Researcher: How does the starting nanobody sit on its target, the uncharacterized protein MJ0105 from Methanocaldococcus jannaschii?

Target: MDTTRPLSWDFQSQLMSNLKILYCLNMLKLSNWYFGGIMKVYGLFGINENAINDFIENHIKTFTIINALNLETVKNLKEGDLVFITSTLREDLRNGTEGILGRVINVSLVPQMINGFEEKEIIAGRVQLEMLGFAKCVKYESIHVEITFRMY

Starting nanobody: EVQLVESGGGVVQPGGSLRLSCAASGFEIWPNRMAWYRQAAGIERELIASIVLSTIKYYVDSVKGRFTISRDNSENTMYLQMNSLRAEDTGLYYCARLRLRGGAVDYWGQGTLVTVSS

Predicted starting complex, target first:
Amino acid sequence: MDTTRPLSWDFQSQLMSNLKILYCLNMLKLSNWYFGGIMKVYGLFGINENAINDFIENHIKTFTIINALNLETVKNLKEGDLVFITSTLREDLRNGTEGILGRVINVSLVPQMINGFEEKEIIAGRVQLEMLGFAKCVKYESIHVEITFRMY
Amino acid sequence: EVQLVESGGGVVQPGGSLRLSCAASGFEIWPNRMAWYRQAAGIERELIASIVLSTIKYYVDSVKGRFTISRDNSENTMYLQMNSLRAEDTGLYYCARLRLRGGAVDYWGQGTLVTVSS
Repeated sequence: MDTTRPLSWDFQSQLMSNLKILYCLNMLKLSNWYFGGIMKVYGLFGINENAINDFIENHIKTFTIINALNLETVKNLKEGDLVFITSTLREDLRNGTEGILGRVINVSLVPQMINGFEEKEIIAGRVQLEMLGFAKCVKYESIHVEITFRMY
Repeated sequence: EVQLVESGGGVVQPGGSLRLSCAASGFEIWPNRMAWYRQAAGIERELIASIVLSTIKYYVDSVKGRFTISRDNSENTMYLQMNSLRAEDTGLYYCARLRLRGGAVDYWGQGTLVTVSS
């Protein structure tokens, strides 16, 4: 048996939160270890590639969200929630789409002026994520994504 | 043990093309940041291209539009497609695995020689 070990499906059941699963994986301190089962997390899609790269390099980043689909997700986010974030557009998601798994450190909805226009304020989401590792999409459902996850 | 083995170097005329391969063993190239470096005689190695995930790529200005980095995760192999080669592209080409943070090289390959001459 190599250095990877999937957790049982009972451990991944509805009685175990995504946070408890990740906490257990983190306590094992396994490098390149991946979660063999499937996790259901929130998704943020179509994120700028430079922003994704910056997140990878710094392991923490605050994203500004103005896209309507992503903003719907932001309205449901709380501190501690897990987010699959990717540059792939939602309509282009498929099994194997690559992304980053992050944990919400802070989230807020703030007013913002559009492109310097002084007309109506819009609501933007500001989501601070800490990077937990790399992930691949299995499938998506509404604002959620089922993923497989690999700790860095 | 981590190994990186380059291949595909050779002699080519200006304007020609070569494809370099970097076969990795002892680790999976996904999701690591991987890179190609080039060393001309008497000069330090320079980063010329890097990739993290399948889509996030960097190129030094002197090779943009001419070189393409890619990876095939199922073959655990990274590639460098070099087109429109110039004499100044001559040198040893090294595959490298980078740390995600800071860009330091963890492991080097042995290098493969590319010579562009008429």

Modeller: All structures and outcomes here are predictions, and experiments might show something different. Numbering runs sequentially along each chain, without an antibody scheme.

In CDR1, W30 lies against target E98, F134, K136 and R150, while E28 forms a salt bridge with target R150 and R33 with target E57. In CDR2, L53 and S54 meet target E98. In CDR3, L100 rests on target F134 and Y152.

Researcher: The first round is S54E. Serine hydrogen-bonds to target E98 through both backbone and side chain. What happens?

Modeller: Predicted binding is weaker. The backbone bond survives, but glutamate puts a negative charge beside target E98, probably repelling it. Binder R33 also loses its salt bridge.

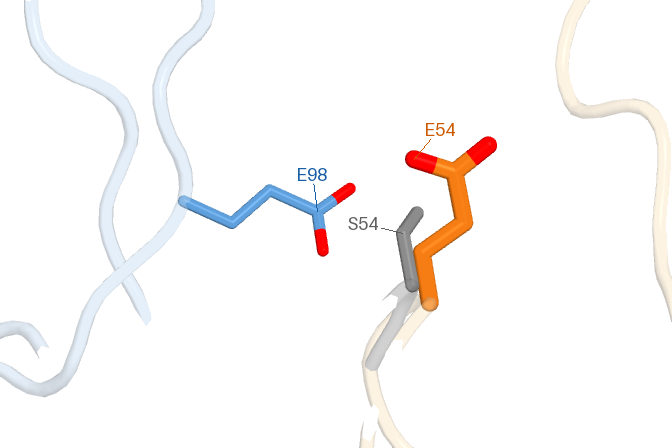
S54E beside target E98, with the old side chain gray, the new one orange and target residues blue. The close-ups each come from a single predicted structure, whose polar contacts are dashed; the text follows the consensus of the predictions, so the two can differ.

Researcher: What about L53E with S54N? Leucine touches target E98 and F134, next to that same serine.

Modeller: Predicted affinity falls sharply, so the starting sequence remains the working design. No reliable pose emerges to explain why, though charging a hydrophobic contact could be costly.

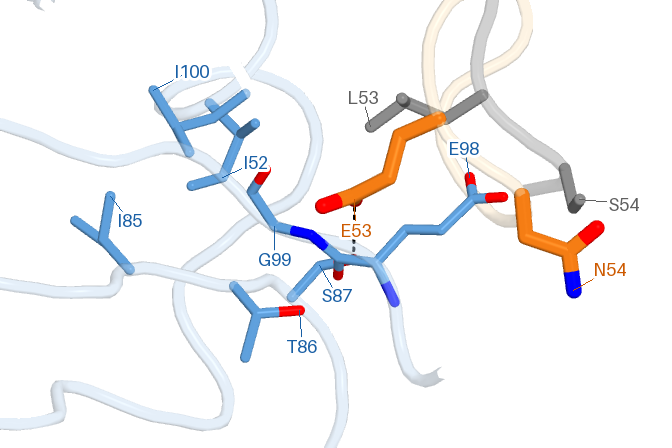
L53E and S54N, with target residues including I52, E98, G99 and I100.

Researcher: W30E and L100H replace the tryptophan against target F134, K136 and R150, and the leucine on target F134 and Y152. How do they fare?

Modeller: The pair is predicted to be advantageous and gives the new working design. In a shifted pose, E30 forms a salt bridge with target R150 and a hydrogen bond with target W33. H100 touches target Y152 and makes a backbone hydrogen bond to target H59. These polar links may outweigh the lost packing, but neither substitution can be credited alone.

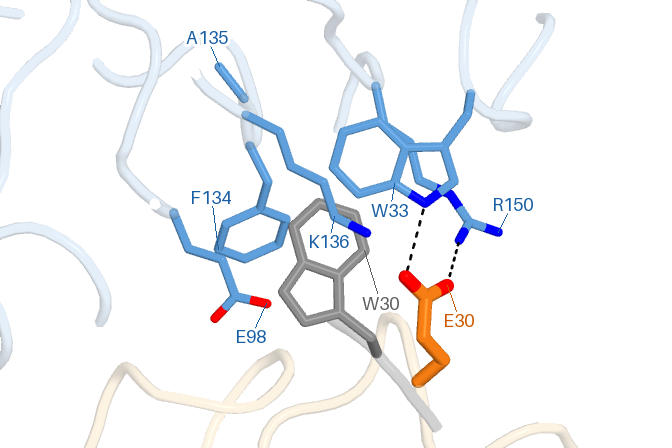
W30E among target W33, E98, F134, K136 and R150.

Researcher: Next come E30W, V52I, H100N and R101S. The old residues touch target W33 and R150, F134, H59 and Y152, and H59, respectively.

Modeller: Predicted affinity falls. The pose shifts and W30 regains its original contacts, while I52 meets target I56 and F134, and S101 meets target E57. N100 only grazes the surface, so losing histidine's contacts may contribute.

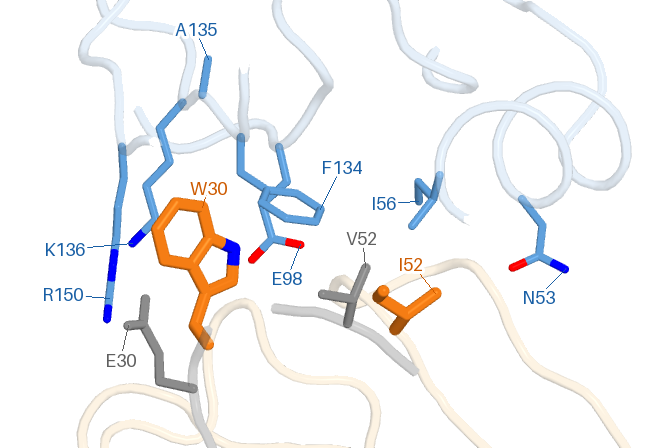
E30W and V52I, with target I56, E98, F134, K136 and R150.

Researcher: And H100L alone, replacing the histidine at target H59 and Y152?

Modeller: Predicted binding is much weaker. L100 reaches target F134 and Y152, but the nanobody moves, and its E30 loses the bridge to target R150 and approaches target E98. Leucine seems to favor a pose that suits this glutamate poorly.

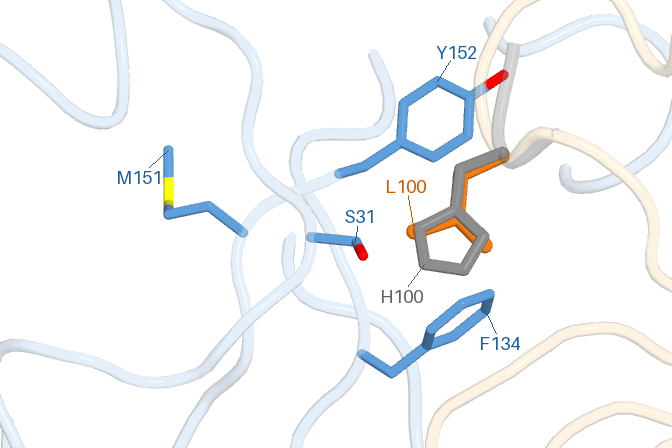
H100L near target S31, F134, M151 and Y152, with the old binder laid onto the new pose.

Researcher: Suppose H100L comes with E30W, V52I and S54D. Besides histidine's contacts, that involves E30's bridge to target R150, V52's contact with target F134 and S54's backbone bond to target E98.

Modeller: The combination is predicted to be damaging. W30 recovers its site in a shifted pose, and I52 and L100 touch target I56. However, D54 sits near the like charge of target E98, and binder R33 loses its salt bridge. This echoes the first round, making aspartate a plausible culprit.

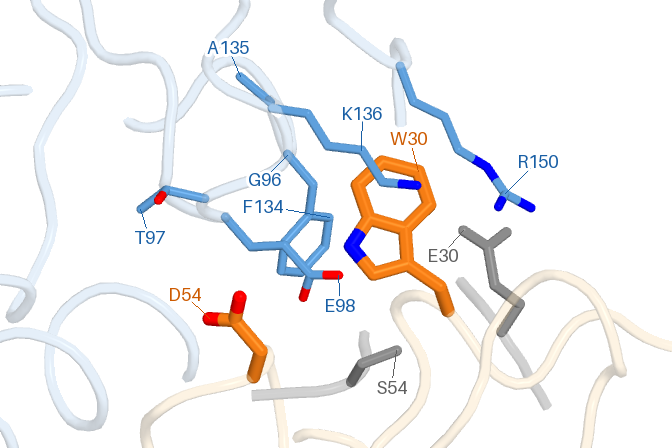
E30W and S54D, with target E98, F134, K136 and R150.

Researcher: What does R101S do? The arginine leans on target H59.

Modeller: Predicted affinity is about unchanged, and arginine stays. Serine still touches target H59, suggesting that this contact needs neither length nor positive charge.

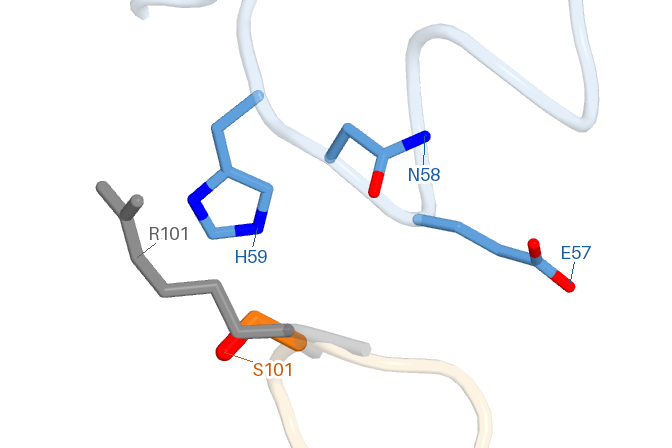
R101S beside target E57, N58 and H59.

Researcher: Binder Y58 rests against target N53. What comes of Y58L?

Modeller: A large fall in predicted affinity. Leucine scarcely reaches target N53, the pose shifts, and binder E30 again trades its salt bridge for proximity to target E98. The ring may have been steadying the pose that E30 needs.

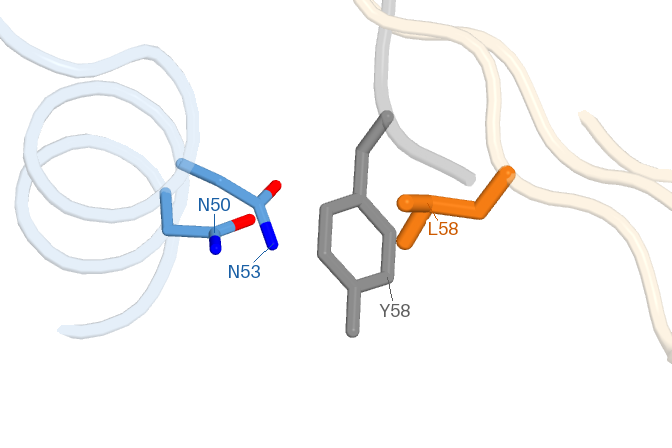
Y58L beside target N50 and N53.

Researcher: How about P31T with S54E? Proline touches target R150, and serine has its backbone bond to target E98.

Modeller: They are predicted to be tolerated, with no real gain, and are not kept. T31 only brushes target R150. E54 retains the backbone bond without the close charge pairing of the first round, which may explain the milder result.

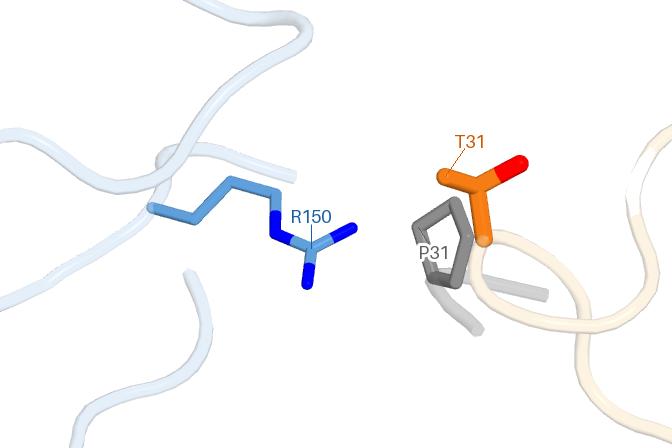
P31T beside target R150.

Researcher: Now take E30W, P31T, Y58K and R99L. E30 and P31 contact target R150, Y58 contacts target N53, and R99 has no consistent partner.

Modeller: Predicted binding is stronger, and all four enter the working design. The pose shifts, with W30 against target F134, A135, K136 and R150, and T31 against target F134 and R150. Binder E28 regains its salt bridge, and V52 and L53 reach target I56. K58 makes only glancing contact and L99 nothing steady. Broader hydrophobic packing is a likely reason, though the individual contributions cannot be separated.

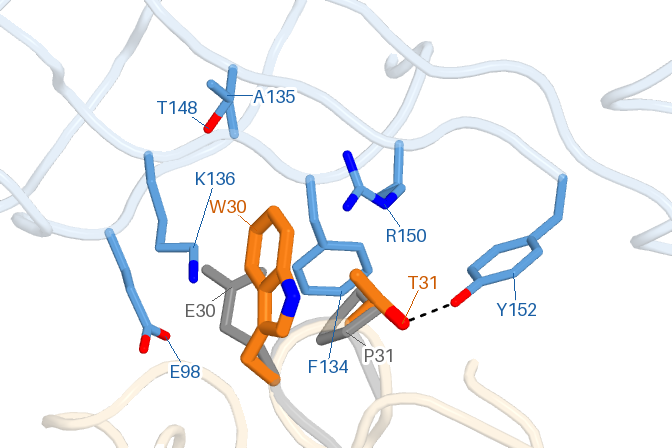
E30W and P31T near target F134, A135, K136 and R150, with the old binder laid onto the new pose.

Researcher: Binder D106 has no lasting target contact. What about D106Y?

Modeller: Predicted binding holds level, so aspartate remains. Tyrosine lies against target K29 and L30 and hydrogen-bonds to their backbone. Binder H100 leaves target F134, however, and binder I56 leaves target E49, perhaps cancelling the gain.

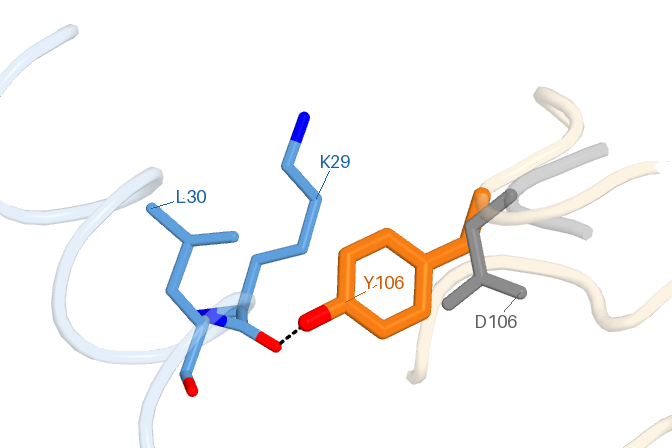
D106Y beside target K29 and L30.

Researcher: And L99N, where leucine also lacks a regular partner?

Modeller: It is predicted to be tolerated, but is not carried forward. Asparagine finds no steady contact either, which probably explains why polarity matters little here.

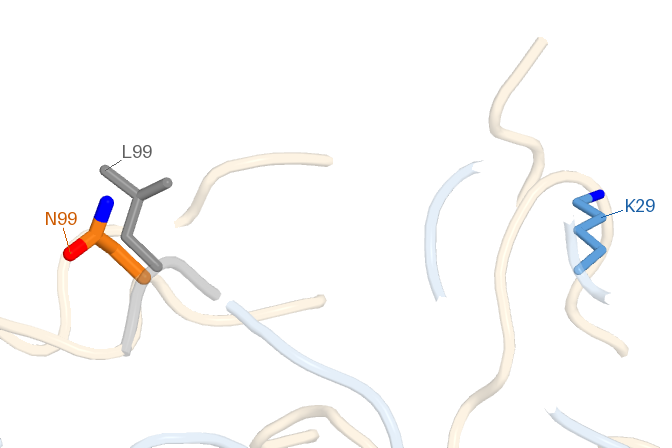
L99N, with target K29.

Researcher: In this working design, H100 rests on target F134. What does H100L do here?

Modeller: Predicted affinity rises slightly, and leucine is kept. It contacts target I56, H59 and F134, a largely hydrophobic patch. The same substitution was very damaging in the predictions when position 30 was glutamate. With tryptophan there, no acid at that position can be pushed toward target E98, although other residues differ too.

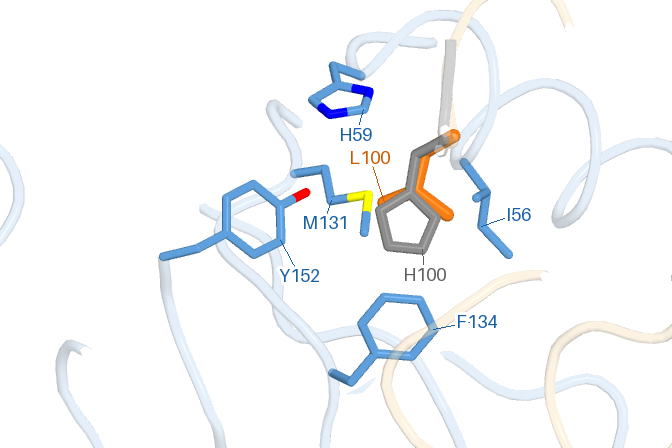
H100L among target I56, H59, M131, F134 and Y152.

Researcher: W30D replaces the ring lying across target F134, A135, K136 and R150. What follows?

Modeller: Predicted binding weakens. Aspartate forms a salt bridge with target K136 but gives up the ring's other partners. That charge pair apparently cannot replace the broad packing.

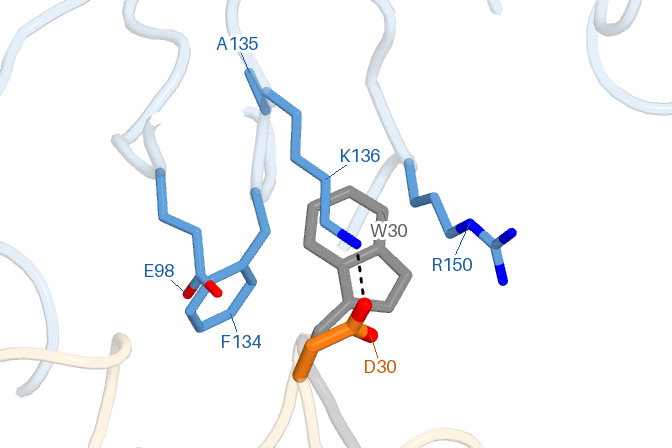
W30D among target E98, F134, A135, K136 and R150.

Researcher: Consider E28Y, N32V, L53M and S54R. E28 bridges to target R150, N32 grazes target F134, L53 nestles among target I56, E98, G99, I100 and F134, and S54 bonds to target E98.

Modeller: Together they are predicted to be very damaging. M53 keeps leucine's partners and V32 remains peripheral. Y28 touches target R150 without a salt bridge, and R54 approaches the positive charge of target R94. Either electrostatic change could contribute.

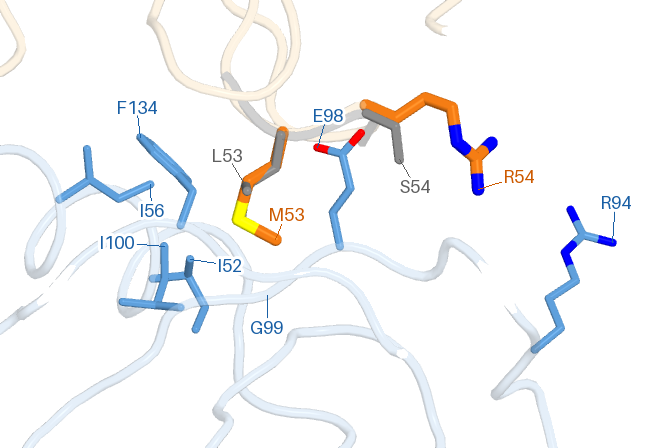
L53M and S54R, with target I56, R94, E98, I100 and F134.

Researcher: What about I29L, T31Q, L99G and A104T? Only T31 has steady contacts, with target F134 and R150.

Modeller: Predicted affinity falls steeply. Q31 keeps those partners and the other three still have none, but binder E28 loses its bridge to target R150, and W30 its packing there. The substitutions may reshape or loosen the loops, although the contacts do not reveal which is responsible.

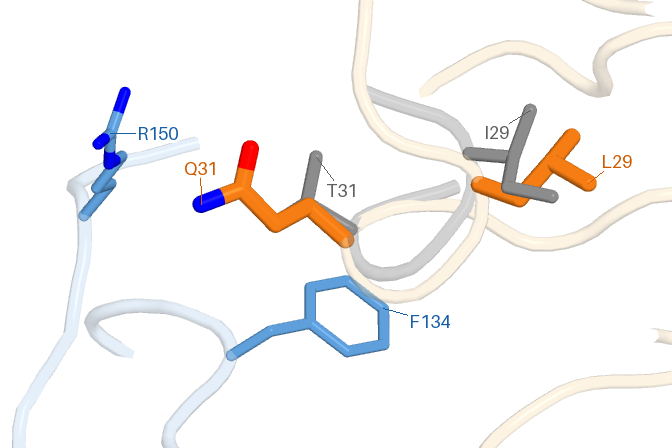
T31Q and I29L, with target F134 and R150.

Researcher: Which design is best overall?

Modeller: The working design from round thirteen: EVQLVESGGGVVQPGGSLRLSCAASGFEIWTNRMAWYRQAAGIERELIASIVLSTIKKYVDSVKGRFTISRDNSENTMYLQMNSLRAEDTGLYYCARLLLRGGAVDYWGQGTLVTVSS

It differs from the start by P31T, Y58K and R99L, with W30 and L100 restored. Its predicted binding is much stronger, and the interface is confidently modelled. Here K58 hydrogen-bonds to target N50, while framework R71 and N73 engage target E98.

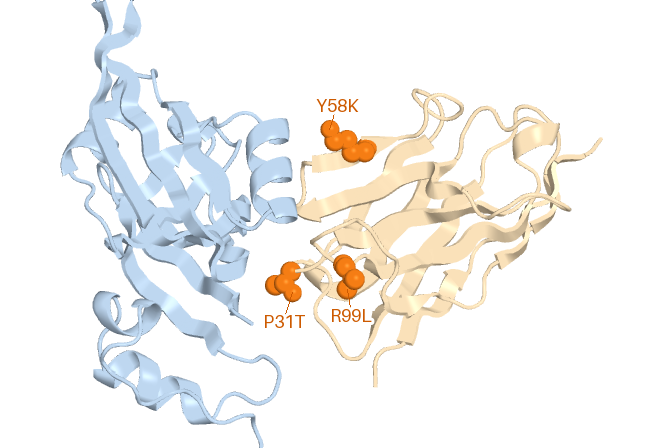
The final complex, with the target pale blue, the binder pale orange and side chains that differ from the start as orange spheres.

Researcher: So what does this target want from a binder?

Modeller: The predictions favor hydrophobic packing around target F134 and I56, supplied by a large aromatic at binder position 30 and aliphatic side chains at 52, 53 and 100, with threonine alongside at 31. Around that core they favor complementary charges: binder E28 with target R150, binder R33 with target E57, and binder R71 with target E98. Small, neutral serine suits binder position 54, while 99, 101 and 106 each tolerate at least one quite different residue.

They argue against charge at binder position 54 when it lands near target E98 or R94, and more tentatively against charge at 53. An acid at binder position 30 fares well only as glutamate accompanied by H100 and Y58, so these positions are best chosen together.